Designing a minibinder for a TrpR-like protein

How does a small protein hold on to a surface that mixes positive charge with oily and aromatic patches? That is the problem posed by this site on YerC/YecD, a TrpR-like protein from Eubacteriales, where two arginines sit among alanines, a glycine and tyrosines. Every structure here, and every gain, loss or tie, is a computational estimate rather than a measurement.

Here is the target: MTNIRNESIDLLFNTIMDLSSVDEFYDFFTDVCTVKELQDMAQRLQIAIMLDKGISYQNITKETGVSAATIGRVSRCLNYGSGGYRSVIDRMKNKTDR

And here is our 80-residue starting binder: SPYTAEAYKSLEGEDQLAFVRDFAEYIRQQPPSAELAAQIVEMLNVVDPDGPPYMPEQLDDLTNDELADMLEEFGEEAVQ

The two are predicted to dock like this:
Amino acid sequence: MTNIRNESIDLLFNTIMDLSSVDEFYDFFTDVCTVKELQDMAQRLQIAIMLDKGISYQNITKETGVSAATIGRVSRCLNYGSGGYRSVIDRMKNKTDR
Amino acid sequence: SPYTAEAYKSLEGEDQLAFVRDFAEYIRQQPPSAELAAQIVEMLNVVDPDGPPYMPEQLDDLTNDELADMLEEFGEEAVQ
Repeated sequence: MTNIRNESIDLLFNTIMDLSSVDEFYDFFTDVCTVKELQDMAQRLQIAIMLDKGISYQNITKETGVSAATIGRVSRCLNYGSGGYRSVIDRMKNKTDR
Repeated sequence: SPYTAEAYKSLEGEDQLAFVRDFAEYIRQQPPSAELAAQIVEMLNVVDPDGPPYMPEQLDDLTNDELADMLEEFGEEAVQ
């Protein structure tokens, strides 16, 4: 199991935790990421949500245009990864169920 | 089957990509089977090792064409 924890990544995440609005997230991530990097991250979250809903690979491809390879990478992380996708998705469901 | 993790690892660069492309074409010509799916998953874990392992259960609903497409894309990335 690969451990990527280090002081610079901790600093990044603690900095992100201090952002307090969507506008601040847009400003920071636009400076730190390329447009493609940010779009790819957003797309991976979308795919994880669709997989959690039980949408087939074929229908995910039809709706998003992503390759089976991209979907497969997200799927293994959702099902066998660190729990990061699962935690976020569960939190989204709790907000909707209010 | 000549498409083993050991055979892939014995090659380098463009030869590994050619090997993966040959395997992908072989997969597209085969009937679906649990034995083939397990072989495909083993190769996926060799060509795309950075993350949690692929498991046969997560890929049960994929067609051979989709599995071949995954393998080819990962093979192309691995040699960049």

A long binder loop and the fourth helix meet the target. From the loop, Asp48 pairs with the target's Arg73 and Arg76, while Pro52, Tyr54, Met55 and Gln58 settle around its Arg76 and Tyr80. The helix covers the target's Ala68 and Ala69 and reaches its Arg73. We compare each mutant with the parent, meaning the best design so far.

Carrying tyrosine 26 to glutamate, aspartate 69 to glutamate and glutamate 77 to aspartate, our first mutant is predicted to bind more weakly than the parent. Position 26 has no steady target contact either way, Glu69 only grazes the target's Ala68, and Asp77 keeps the salt bridge to its Arg73. The binder's Tyr54 slips off the target's Gly72, but we cannot blame any one edit.

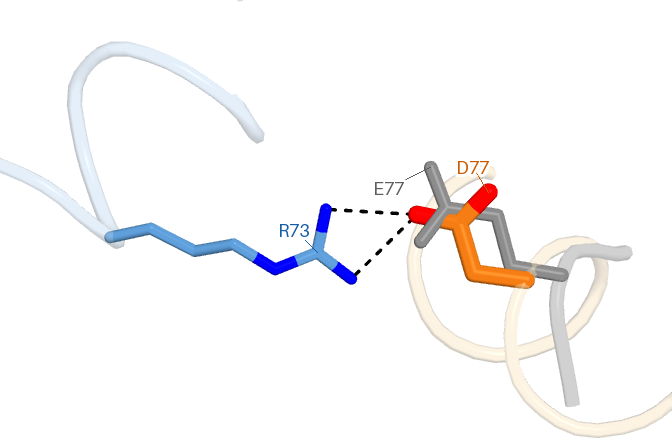
Glutamate 77 to aspartate beside the target's Arg73, with the old side chain gray, the new one orange and the target blue. These views use one predicted model apiece and draw its polar contacts as dashes; the text follows the consensus of the predictions, so the two can differ.

Now we change only aspartate 69 to glutamate, and the model finds no net effect on binding. Neither acid holds the target steadily. The binder's Tyr54 again leaves the target's Gly72, so that loss alone is unlikely to explain the previous result.

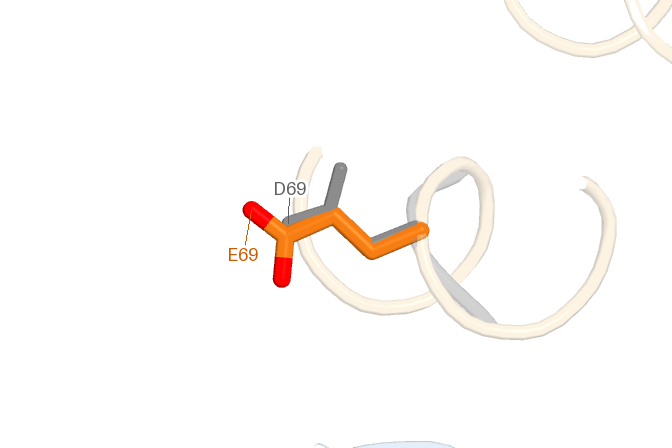
Aspartate 69 to glutamate, with no target residue close enough to draw.

Take aspartate 48 to tyrosine, proline 53 to alanine and glutamate 66 to arginine. Predicted affinity falls far below the parent's, and no reliable complex emerges. Tyrosine cannot replace the salt bridges from Asp48 to the target's two arginines. Pro53 and Glu66 only brush the target in the parent, though their replacement could matter too.

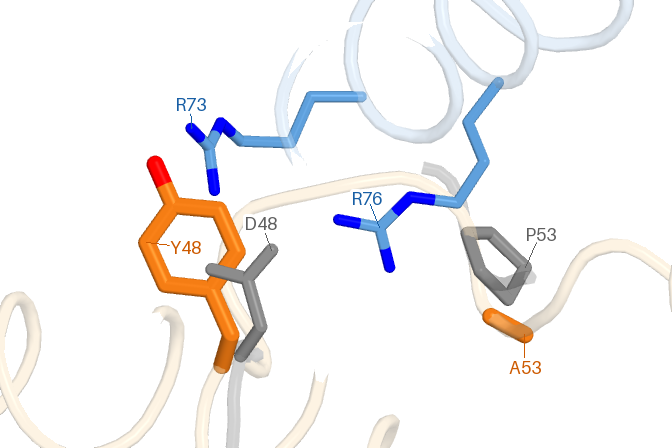
Aspartate 48 to tyrosine and proline 53 to alanine, with the target's Arg73 and Arg76.

With alanine 5 to proline, the binder is expected to bind about as well as the parent. This first-helix position stays clear of the target. Elsewhere, the binder's Gln58 gains a hydrogen bond to the backbone of the target's Gly72 and packs against its Ser75, to no evident benefit.

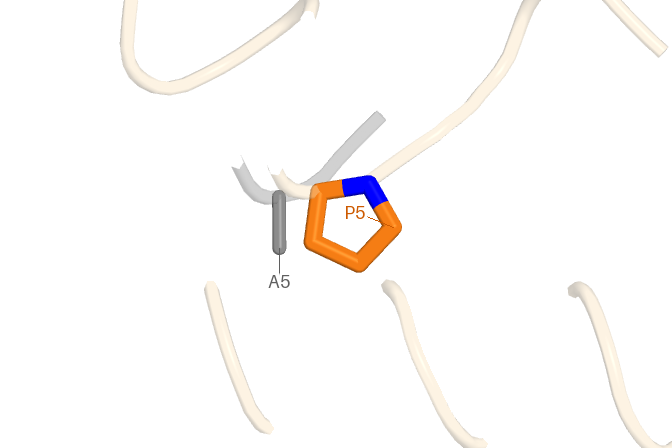
Alanine 5 to proline, with no target residue near enough to show.

Next comes proline 53 to isoleucine, and what follows is a large predicted loss of binding. The model can no longer place the binder with confidence. Pro53 only skims the target's Arg76 and Tyr80, so its value probably lies in its ring, which restricts the backbone and may hold the neighbouring Pro52 and Tyr54 in position.

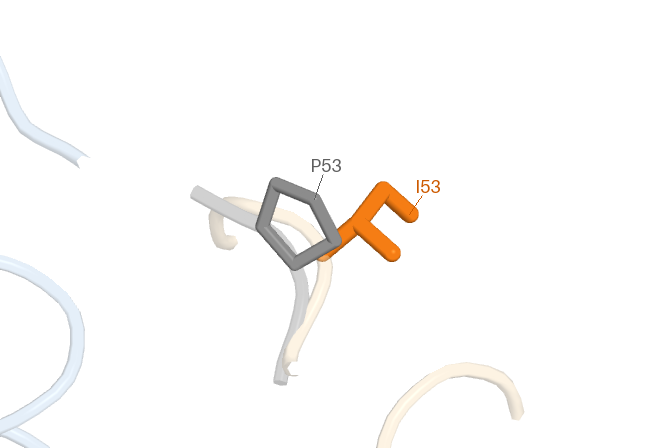
Proline 53 to isoleucine, laid onto the parent's pose, with no target residue in drawing range.

For aspartate 50 to tyrosine, glutamine 58 to tryptophan and glutamate 73 to glutamine, computed affinity drops sharply. In the parent, these binder residues hydrogen-bond to the target's Arg76, Ser75 and Ser67 respectively, the first through a backbone contact. The mutant has no dependable pose. Two bulky rings and two lost negative charges are all plausible causes.

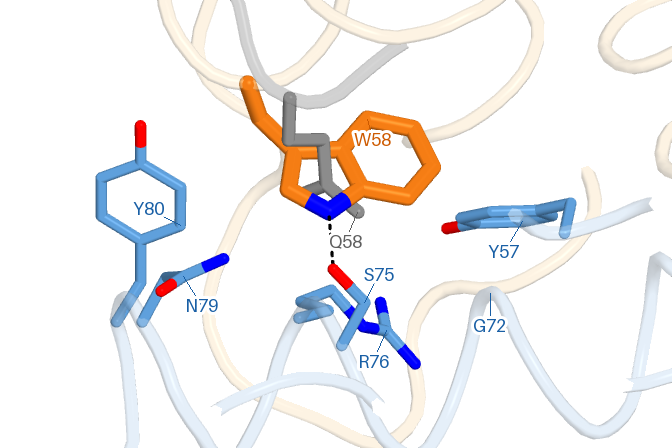
Glutamine 58 to tryptophan among the target's Tyr57, Gly72, Ser75, Arg76, Asn79 and Tyr80.

Carrying proline 53 to valine, tyrosine 54 to isoleucine and leucine 62 to tyrosine, the binder is predicted to be far weaker. Its placement becomes uncertain. The parent rests Tyr54 on the target's Gly72 and Arg76, and Leu62 on its Tyr57. Losing Pro53 might suffice, as the isoleucine mutant suggests, so we learn little about the other two edits.

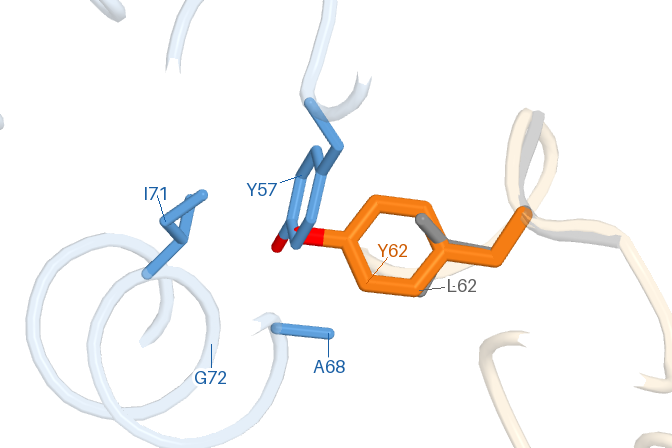
Leucine 62 to tyrosine, laid onto the parent's pose, with the target's Tyr57, Ala68, Ile71 and Gly72.

We change glutamate 57 to lysine and glutamate 77 to aspartate, and modelled binding suffers. Lys57 grazes the target's Tyr80 just as the glutamate does, and Asp77 still pairs with its Arg73. The contacts do not explain the decline.

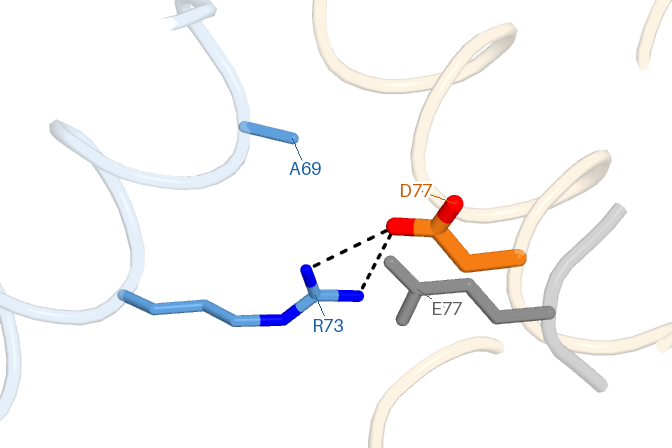
Glutamate 77 to aspartate, near the target's Ala69 and Arg73.

With aspartate 48 to glutamate, predicted affinity decreases relative to the parent. Both salt bridges survive, but the backbone hydrogen bond to the target's Arg76 disappears. Since the charge is unchanged, we can infer that the extra methylene disturbs the fit.

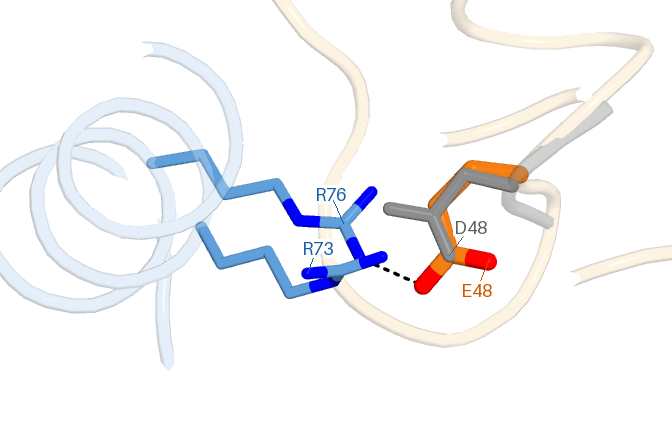
Aspartate 48 to glutamate, with the target's Arg73 and Arg76.

Given phenylalanine 19 to leucine and threonine 63 to serine, the binder is expected to be much like the parent in strength. Neither position engages the target steadily, before or after. Once more, the binder's Tyr54 leaves the target's Gly72 at no apparent cost.

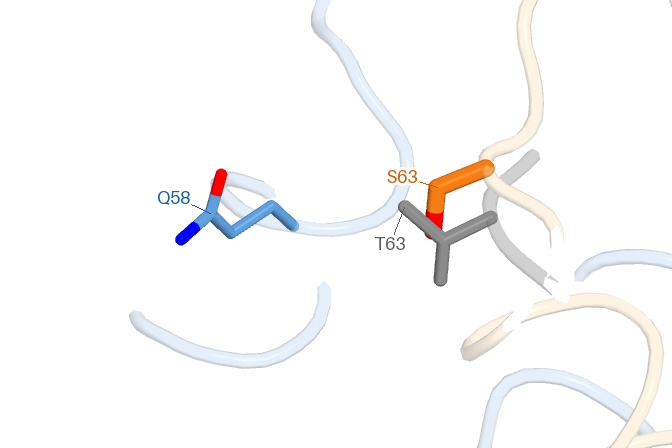
Threonine 63 to serine, near the target's Gln58.

Now consider proline 52 to serine, methionine 55 to glycine and glutamine 58 to histidine. Predicted binding is severely impaired, and the model settles on no convincing arrangement. All three original residues lean on the target's Tyr80, and Pro52 also touches its Arg76, Cys77 and Gly81. Serine and glycine offer less nonpolar surface and a looser backbone, which may undo that patch, though the edits cannot be separated.

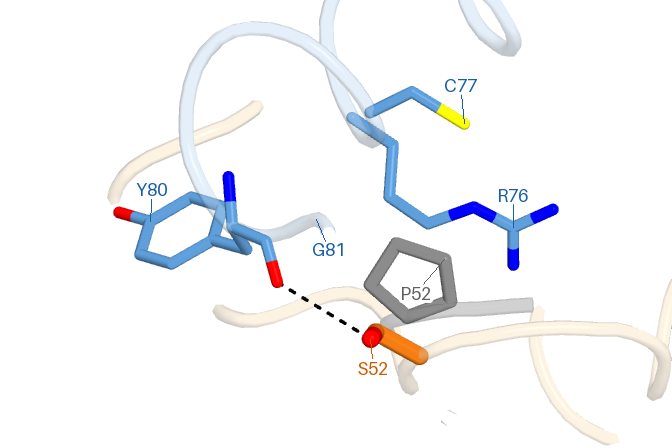
Proline 52 to serine, with the target's Arg76, Cys77, Tyr80 and Gly81.

For leucine 62 to phenylalanine, glutamate 73 to aspartate and glutamate 77 to aspartate, computed affinity is lower than the parent's. There is no trustworthy pose to inspect. A larger ring might crowd the target's Tyr57, or a shorter acid at binder position 73 might fall short of its Ser67, but these are guesses.

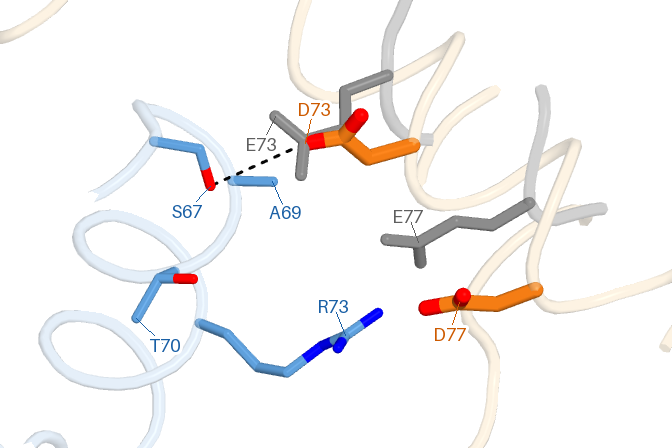
Glutamates 73 and 77 to aspartate, with the target's Ser67, Ala69, Thr70 and Arg73.

Carrying glutamine 58 to aspartate, the binder is predicted to be about as strong as the parent. It gives up a hydrogen bond to the target's Ser75 and packing on its Arg76. In return it hydrogen-bonds to the target's Tyr80, which it still lies against. The trade appears even.

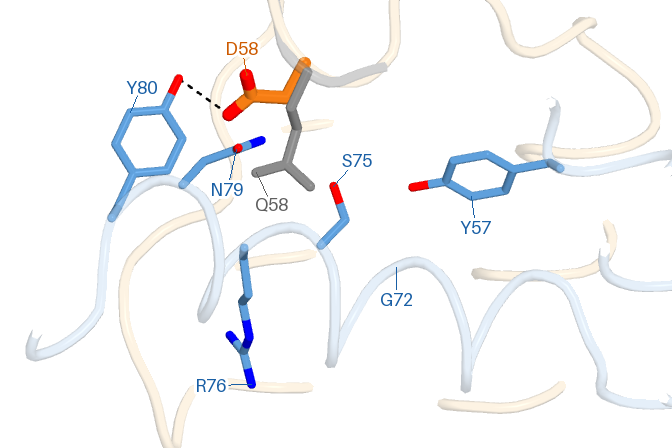
Glutamine 58 to aspartate among the target's Tyr57, Gly72, Ser75, Arg76, Asn79 and Tyr80.

We pair glutamine 58 to aspartate with leucine 59 to methionine, and predicted binding improves. Asp58 again bonds to the target's Tyr80, and the binder's Tyr54 gains a hydrogen bond to its Arg76. The methionine is what distinguishes this mutant from the previous one, yet it has no steady target contact, where leucine grazed the target's Tyr57. Perhaps it lets the loop settle differently. Both edits go forward in our new parent.

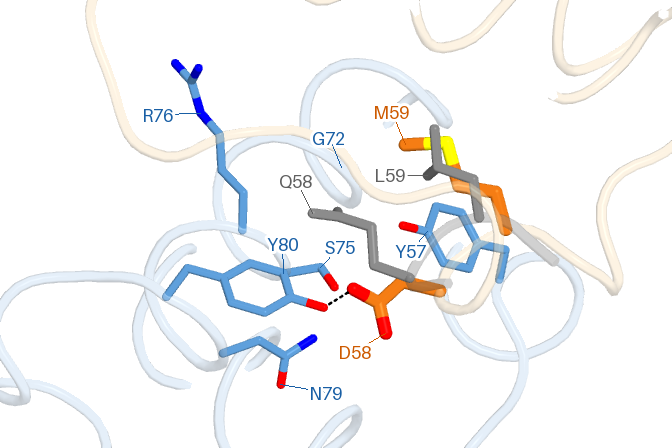
Glutamine 58 to aspartate and leucine 59 to methionine, with the target's Tyr57, Gly72, Ser75, Arg76, Asn79 and Tyr80.

With tyrosine 54 to glutamate, modelled affinity falls steeply, and the binder has no reliable placement. An acid might seem a natural partner for arginines. But the parent's ring lies against the target's Gly72, Arg73 and Arg76 and hydrogen-bonds to the last, and charge apparently cannot replace that broad, flat surface.

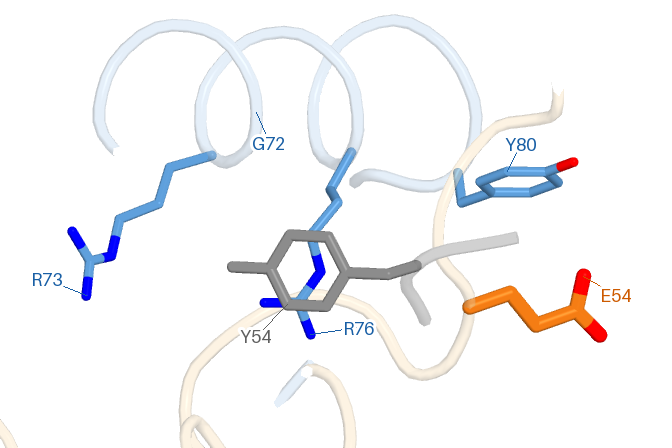
Tyrosine 54 to glutamate, with the target's Gly72, Arg73, Arg76 and Tyr80.

Carrying glutamate 77 to aspartate by itself, the binder is expected to be stronger than the parent. Both acids form a salt bridge with the target's Arg73, so the contacts offer no explanation. The three earlier mutants containing this edit fared worse, but they had other edits and a different parent. Its value may depend on that context. We keep it.

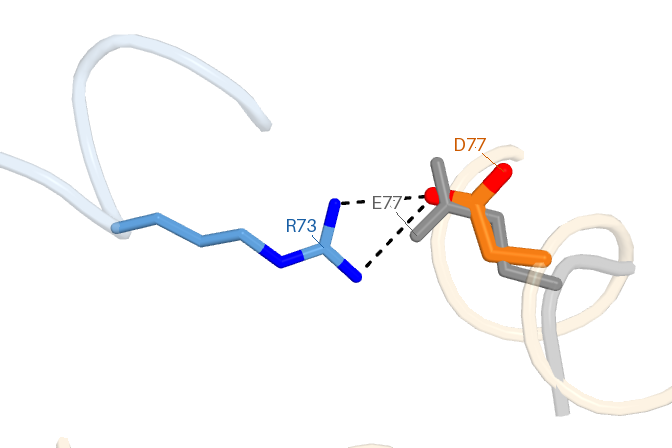
Glutamate 77 to aspartate, with the target's Arg73.

We change glutamate 14 to glutamine, leucine 44 to methionine and glutamate 57 to lysine, and computed binding is enhanced. Positions 14 and 44 stay off the target, and position 57 still only brushes its Tyr80. The binder's Met70 gains packing against the target's Tyr57, which may help, but no single edit can take the credit. All three go forward.

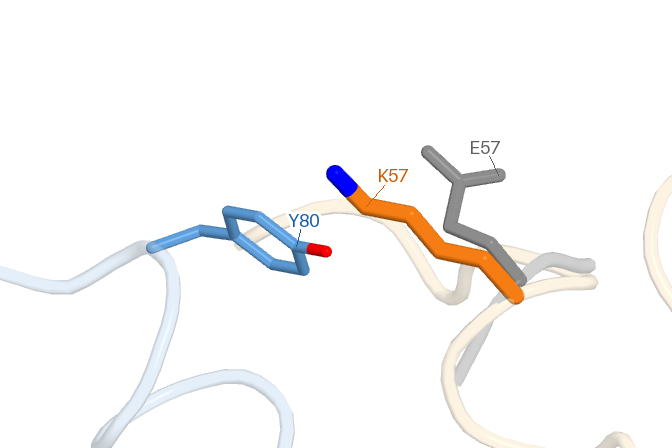
Glutamate 57 to lysine, near the target's Tyr80.

That mutant is our best overall, with a confidently modelled interface and predicted binding far better than at the start. It carries Gln14, Met44, Lys57, Asp58, Met59 and Asp77.

Here is its sequence: SPYTAEAYKSLEGQDQLAFVRDFAEYIRQQPPSAELAAQIVEMMNVVDPDGPPYMPKDMDDLTNDELADMLEEFGEDAVQ

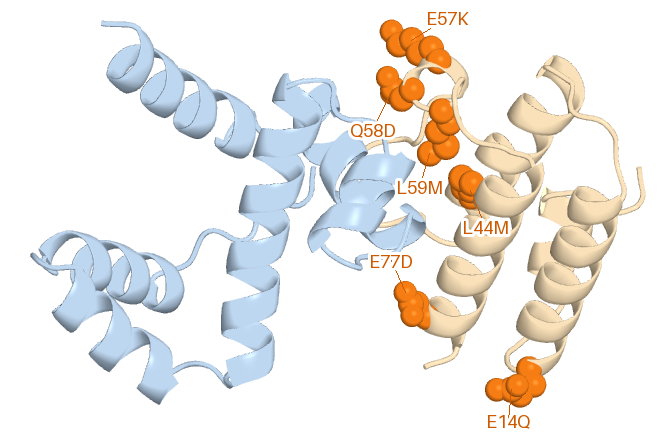
The final complex, with the target pale blue, the binder pale orange and the side chains that differ from the start as orange spheres.

So what does this target want? The predictions favor acids facing its arginines: a short aspartate at binder position 48 for Arg73 and Arg76, and, in the later design, another at 77 for Arg73. They favor proline at 53, presumably to shape the loop, and tyrosine at 54 to lie against both arginines.

Around the target's Tyr80, the best model uses the binder's nonpolar Pro52 and Met55, plus a hydrogen bond from Asp58, which helps when accompanied by Met59. The binder's Leu62, Met70 and Phe74 cover the patch formed by the target's Tyr57, Ala68 and Ala69, while its Glu73 bonds to the target's Ser67. Support for Pro52, Met55, Leu62 and Glu73 comes only from contacts and combined edits, and Met70 and Phe74 are never varied.

The predictions argue against lengthening the binder's Asp48, replacing Pro53 or trading the Tyr54 ring for a charge. They also counsel caution with several simultaneous changes in size along the contact loop.